Side-chain swaps in a nanobody against bacterial heme oxygenase

The surface this nanobody covers on a bacterial heme oxygenase combines a helical face, a hydrophobic patch built partly from strand residues, and loops that offer both charged side chains and exposed backbone. The structures described here are predictions, and every effect on binding is computed from them, not measured.

Target sequence: MSQADQSTMVVAMSRFVVANGMGEQVRAAFLDRPHFVDQARGFVRMEVLIPHDQPAEFWLMTWWTDEDSFRTWHRGHTFRDSHAGIPRGLKLDPKQTSLRMFNQLCR

Starting nanobody: EVQLVESGGGLVQAGGSLRLFCAASGFPVGIHAMAWLRQAPGKRREWVALIVKKGRTYYAKSVKDRFTISRDNAKNTVSLQMNSLKPEDTAIYFCAKLNLYNFGEFLSWGQGTQVTVSS

Computed backbone of the complex, before any changes:
Amino acid sequence: MSQADQSTMVVAMSRFVVANGMGEQVRAAFLDRPHFVDQARGFVRMEVLIPHDQPAEFWLMTWWTDEDSFRTWHRGHTFRDSHAGIPRGLKLDPKQTSLRMFNQLCR
Amino acid sequence: EVQLVESGGGLVQAGGSLRLFCAASGFPVGIHAMAWLRQAPGKRREWVALIVKKGRTYYAKSVKDRFTISRDNAKNTVSLQMNSLKPEDTAIYFCAKLNLYNFGEFLSWGQGTQVTVSS
């Protein structure tokens, strides 16, 4: 008997602010994203929100059947190898980035 | 390992044309958002052009109708055709990959190629 219930899902919210005047370009890239996360175990859906008064701020919301599924996907998509993190990349401002986990209370 | 190597820069007179190339390795360019950025001396890095997965393109206002971004998925390259060049286009140009799902690093880019437009 399945006990899967969307009311028991977890939600991950990743908040970040895009620098260098690229807010509109990041929006365009999200609108035509490759949907890689759709293949992850436990993934339910993704929504990207932009505050009305903060045009370069993004809230990346993902719904998962359980937190371990999110953590597995997030670990595989967080680029933390020392050589991949060398100064060929622009890091987001860590003071304006955050990750917050939620339990879904209801729909 | 993600690597991007820009080439094709040089010295050109105002009104001239130049084509930049970006060779990518470690990922396929055809399923990622790819961009060109530039940095003029003493200025902050700014975006120039973007191509998204399905091929729609976007341009900074200052280069629209003069520059064209394109890609060749078989050669795994991205190009920037620059026409009607102006001295204010003088900059180091960088090819970049947008890391939409990696919240610790927004962009990956190469070492850049110098474009100098003389009057």

Numbering runs sequentially along each chain and follows no antibody scheme. At the start, the binder's CDR2 lies against target Q25, A28 and D32, while CDR3 reaches hydrophobic residues such as F16, V26 and F30 and runs beside the target's R88 to L92 loop. Each variant is made from the incumbent, the best design so far, and ranked against it.

Y58M, in CDR2, leaves predicted binding about unchanged. The tyrosine rests on target A28, whereas the methionine lies against E24 and Q25. One modest contact seems to substitute for another, and the incumbent keeps Y58.

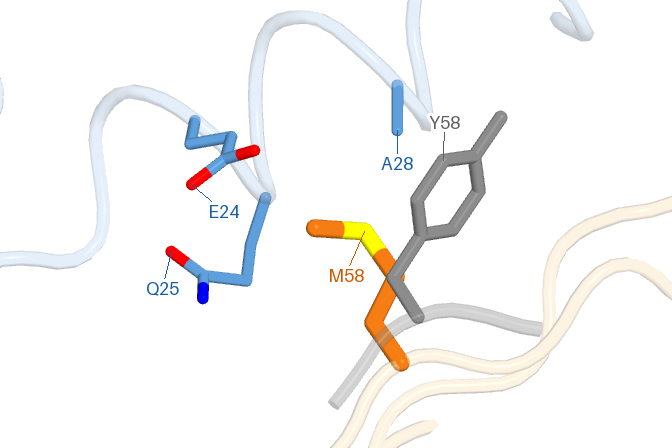
Y58M is shown near target E24, Q25 and A28, with the old side chain in gray, the new one in orange and target residues in blue. The close-ups each come from a single predicted structure, whose polar contacts are dashed; some don't hold up in repeat predictions, and the text doesn't count them.

F103P, in CDR3, improves predicted binding. The phenylalanine touches target S14, F16, L60 and H74. Proline keeps F16, picks up L92 and T97, and forms a main-chain hydrogen bond with L92. Its ring restricts the backbone, which may hold CDR3 in a shape suited to pairing with the target loop. This variant becomes the incumbent.

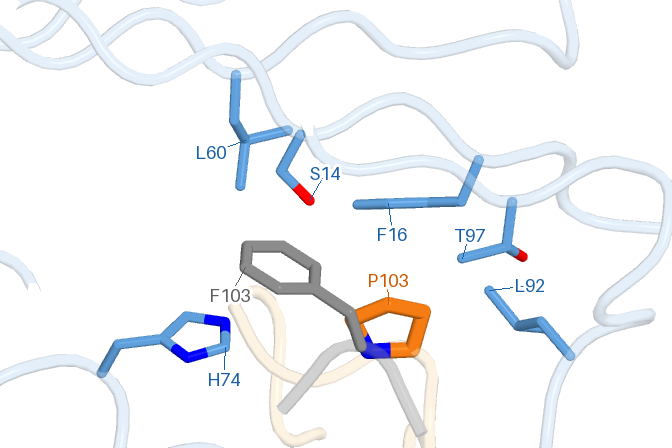
F103P is shown with target S14, F16, L60, H74, L92 and T97.

With E105D/L107D, both in CDR3, computed binding falls sharply. In the incumbent, E105 only grazes the target, while L107 lies against target L90 and pairs with its backbone. The variant cannot be placed reliably, so its contacts are unknown. A charge beside a hydrophobic leucine is a plausible cost, but the two swaps are not separated here, and neither is kept.

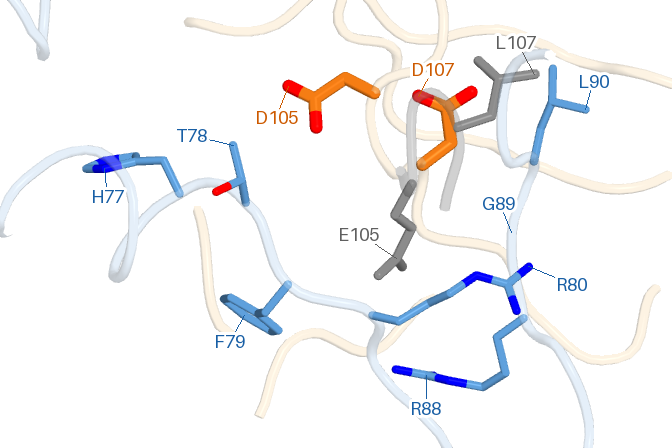
E105D/L107D is overlaid on the incumbent's pose near target R80, R88, G89 and L90.

F106V, in CDR3, makes the nanobody far less likely to bind, by the model. The phenylalanine sits among target F16, V18, V26 and L92, with its backbone bonded to that of L90. No dependable pose emerges with valine, which is hydrophobic too but probably too short to fill the space among these residues. F106 stays.

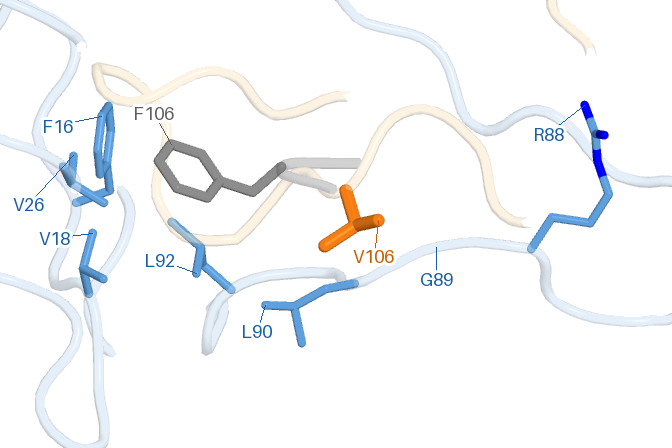
F106V is overlaid on the incumbent's pose among target F16, V18, V26, L90 and L92.

G104E, in CDR3, is predicted to be advantageous. The glycine hardly meets the target, whereas the glutamate forms a salt bridge with target K91 and hydrogen-bonds through its backbone to R80. Binder R44, in the framework, also gains a hydrogen bond to target N20. The likely benefit is that a nearly idle position now supplies a partner for a positive charge. The swap is carried forward alongside F103P.

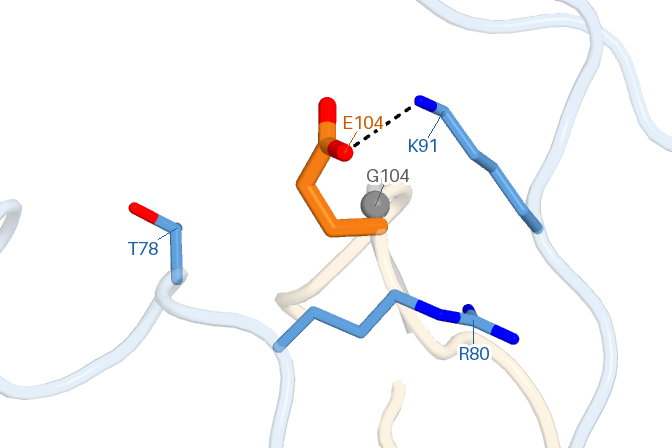
G104E is shown with target T78, R80 and K91.

P103F, which restores the starting residue, greatly reduces predicted binding. The phenylalanine returns to target S14 and H74 and still touches F16, but gives up the proline's contacts with L92 and T97, including the backbone hydrogen bond. The salt bridge from binder E104 to target K91 also disappears. This suggests that loop shape matters more than bulk here, and that the proline helps position its neighbor. The incumbent retains P103.

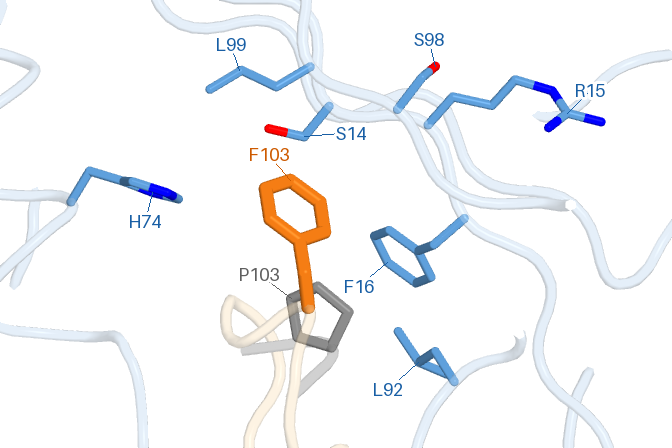
P103F is shown with target S14, F16, H74 and L92.

E105Y, in CDR3, is predicted to be severely damaging. The glutamate makes only glancing contact with target R80, D81, H83, G89 and L90, and the tyrosine variant has no trustworthy placement. Such light contacts do not explain so large a loss. The swap is dropped.

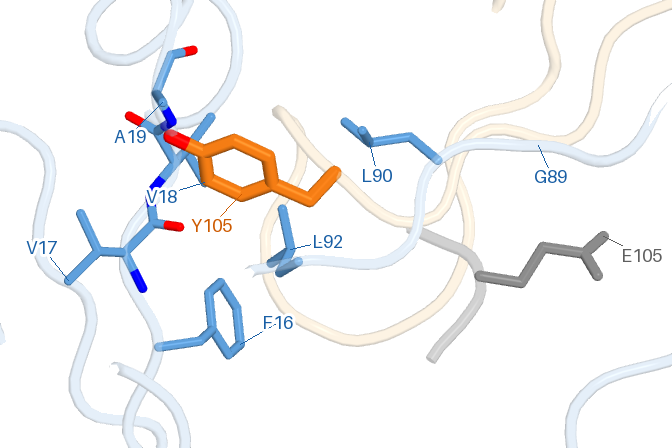
E105Y is overlaid on the incumbent's pose near target F16, V18, G89, L90 and L92.

With V52T/K53Y, in CDR2, computed binding goes up. The valine simply touches target D32, while the similarly sized threonine adds a hydrogen bond to it and also meets A28. At position 53, the lysine's backbone hydrogen bond to D32 gives way to a tyrosine lying against D32, P34 and F36. Elsewhere, binder R56 gains a salt bridge with target D32, and binder K97 gains one with D81. A hydroxyl beside an aspartate and a ring against proline and phenylalanine are both sensible matches, though neither swap can be credited alone. Both enter the incumbent.

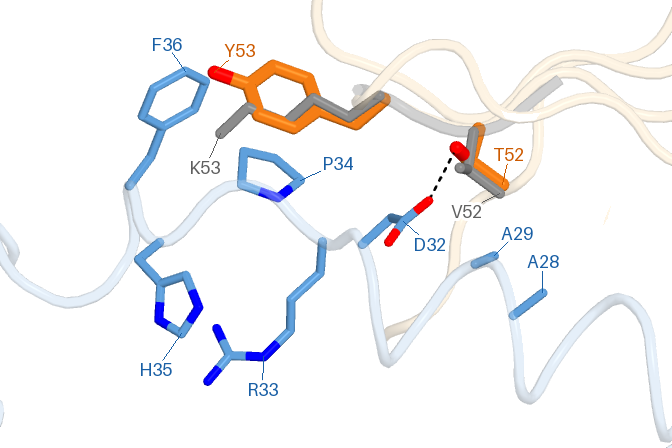
V52T/K53Y is shown with target A28, D32, P34 and F36.

L98I/N102S, in CDR3, lowers predicted binding by a wide margin. Position 98 is peripheral either way, brushing target A29 as leucine and M22 as isoleucine. Serine keeps the asparagine's contact with target T78 and adds a hydrogen bond to the backbone of H77. The losses lie elsewhere: binder V2 and N99 let go of target D81, and binder E104 loses its salt bridge with K91. One or both swaps may disturb the set of the loop, and the pair is discarded.

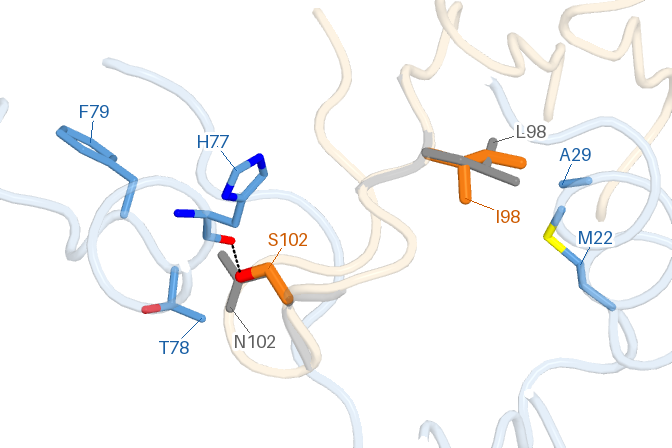
L98I/N102S is shown with target M22, A29, H77 and T78.

E105D, now on its own, sends computed binding steeply down. In the current incumbent, E105 lies against target R80 and D81 and hydrogen-bonds to the backbone of D81 and S82 and to the S82 side chain, despite the nearby negative charge of D81. Aspartate only skims this loop, and binder N99 and S108 lose contacts with D81 too. Since the charge is the same and the side chain is one carbon shorter, reach is the likely problem. E105 remains.

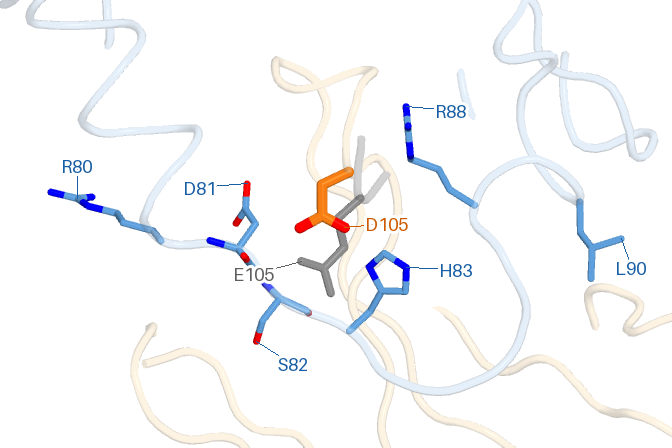
E105D is shown with target R80, D81, S82 and R88.

The CDR3 pair L100D/E105N is much less likely to bind, by the model. It puts a charge where leucine lay against target A29 and F30, and a shorter, neutral side chain where glutamate bonded to D81 and S82. Either could be costly, but the variant's pose is too uncertain to show what happens. Neither swap is adopted.

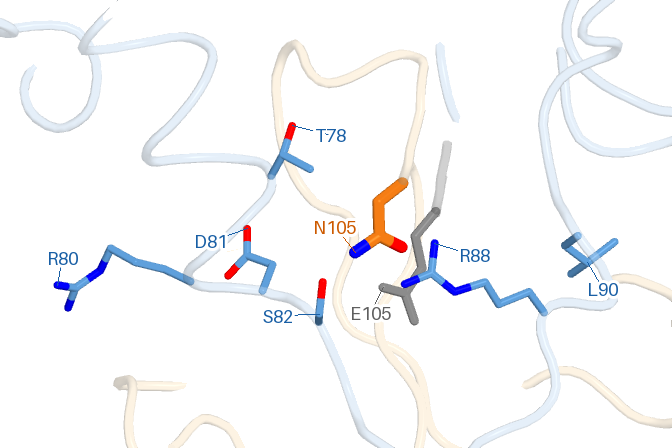
The E105N swap of L100D/E105N is shown with target R80, D81 and S82.

S108E, near the end of CDR3, reduces predicted binding. The serine touches target D81 and hydrogen-bonds to it, while the glutamate makes only faint contact with R88 and G89. Binder V2, K97 and N99 all lose their hold on D81 as well. A larger, negative side chain is probably repelled by that aspartate, unsettling its other partners. The incumbent keeps S108.

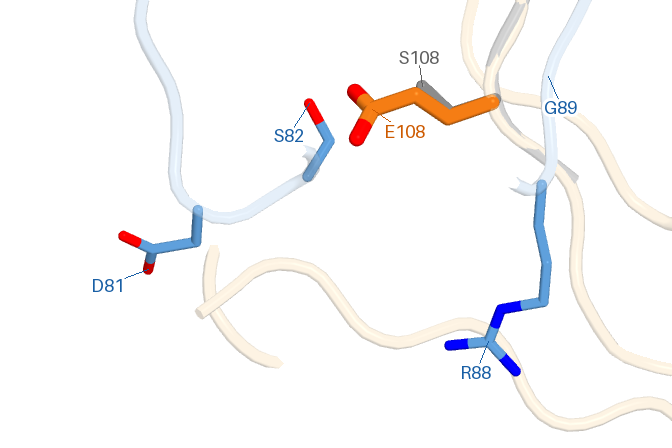
S108E is shown with target D81, S82, R88 and G89.

L100P/E105D, in CDR3, is predicted to be highly damaging. With no reliable pose, there is no telling what becomes of the leucine's contacts with target A29 and F30 or the glutamate's bonds to D81 and S82. E105D alone already causes a large loss in this incumbent, so the result says little about proline at 100. The incumbent stands.

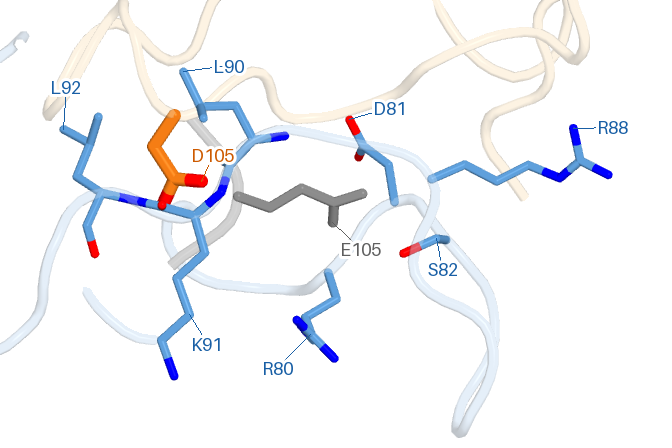
The E105D swap of L100P/E105D is overlaid on the incumbent's pose near target R80, D81 and S82.

With T52P, in CDR2, predicted binding is greatly reduced. The threonine touches target A28 and hydrogen-bonds to D32, whereas the proline, in a shifted pose, scarcely reaches Q39. The salt bridges from binder R56 to target D32 and from binder K97 to D81 are both lost. Proline lacks the hydroxyl and may also distort the CDR2 backbone, which could account for effects so widely spread. T52 is retained.

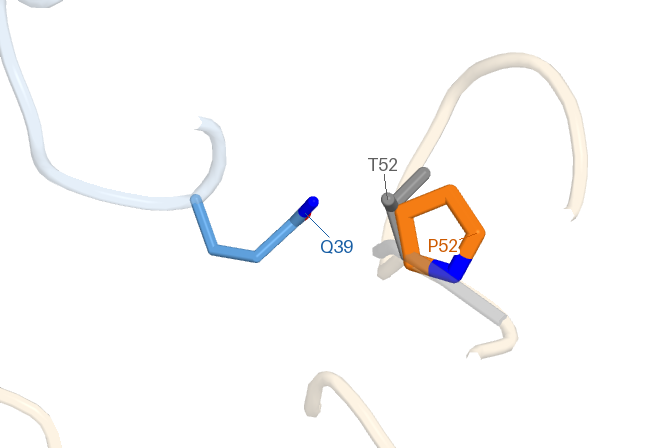
T52P is shown near target Q39, with the incumbent overlaid on the variant's pose.

T52L/F106H, spanning CDR2 and CDR3, brings a large drop in computed binding. Leucine touches target A28, A29 and D32 but lacks the threonine's hydrogen bond, and binder R56 loses its salt bridge, although binder Y53 and K54 gain backbone bonds to D32. Histidine touches target L90 and L92 but loses the phenylalanine's contacts with F16, V18 and V26 and its backbone pairing with L90. Binder P103 also parts from L92. A smaller, more polar ring seems ill suited to this patch, consistent with F106V, but T52L may share the blame. Both are set aside.

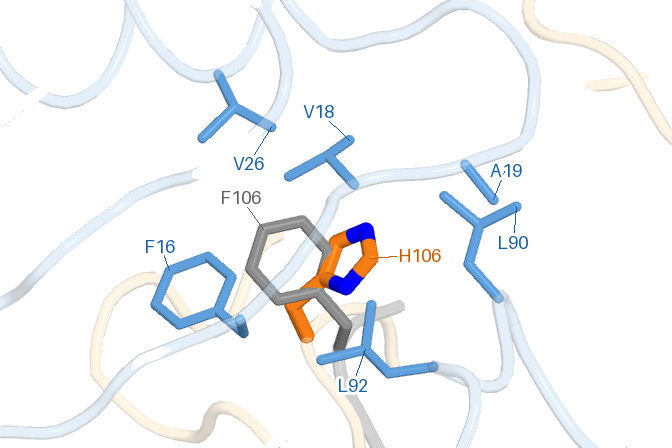
The F106H swap of T52L/F106H is shown with target F16, V18, V26, L90 and L92.

K97N, at the base of CDR3, is predicted to be strongly damaging. The lysine forms a salt bridge with target D81, while the shorter, uncharged asparagine only just reaches F79. The pose shifts, binder V2 and N99 lose D81, and binder Y101 leaves target F30. New hydrogen bonds to the target's backbone apparently do not compensate, suggesting that the charge pair helps seat the nanobody. K97 stays.

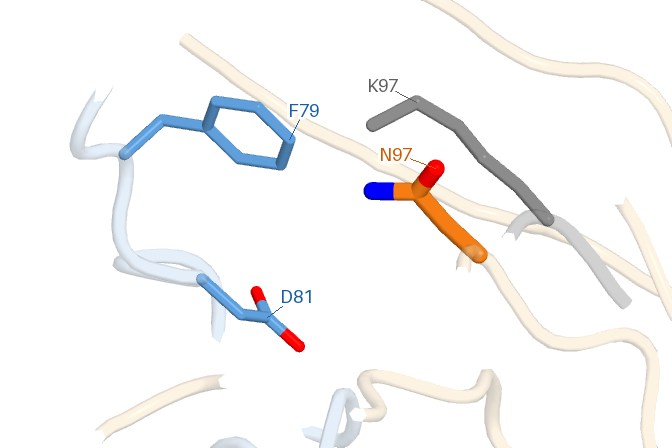
K97N is shown with target F79 and D81.

The best design of the series carries V52T/K53Y/F103P/G104E. Its predicted binding is far better than that of the starting nanobody, and its interface is modelled with confidence.

Final nanobody: EVQLVESGGGLVQAGGSLRLFCAASGFPVGIHAMAWLRQAPGKRREWVALITYKGRTYYAKSVKDRFTISRDNAKNTVSLQMNSLKPEDTAIYFCAKLNLYNPEEFLSWGQGTQVTVSS

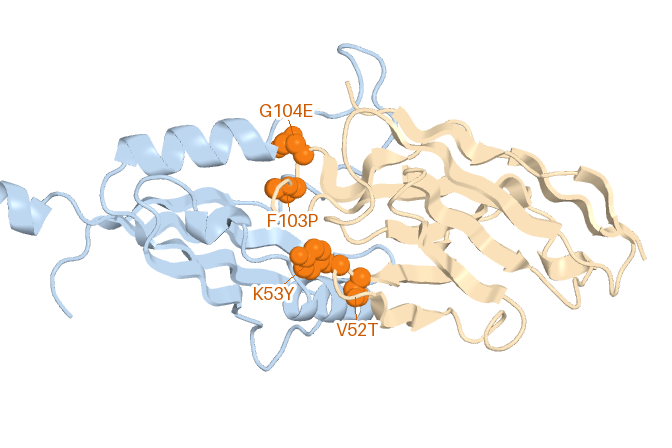
The final complex is shown with the target in pale blue, the binder in pale orange and the side chains of V52T/K53Y/F103P/G104E as orange spheres.

Against this target, the predictions favor a CDR3 that pairs backbone to backbone with the R88 to L92 loop, through binder P103, F106 and L107 and the adjoining framework W109. Proline is preferred to phenylalanine at 103, and position 106 appears to need a large hydrophobic ring for target F16, V18, V26 and L92. Binder L100 and Y101 cover the neighboring hydrophobic surface around target F30, though neither is varied alone.

Around that core, the predictions favor polar side chains of suitable charge and length: glutamate at 104 for target K91, glutamate at 105 to reach S82 and the nearby backbone, and lysine at 97 with a small hydrogen-bonding residue at 108 for D81. In CDR2 they favor threonine at 52 together with tyrosine at 53, facing target D32, P34 and F36, while 58 accepts tyrosine or methionine. They argue against shrinking F106, shortening or enlarging E105, removing the charge at 97, placing an acid at 108 or putting proline at 52. Acids at the hydrophobic positions 100 and 107 also look unpromising, although that evidence comes only from paired swaps.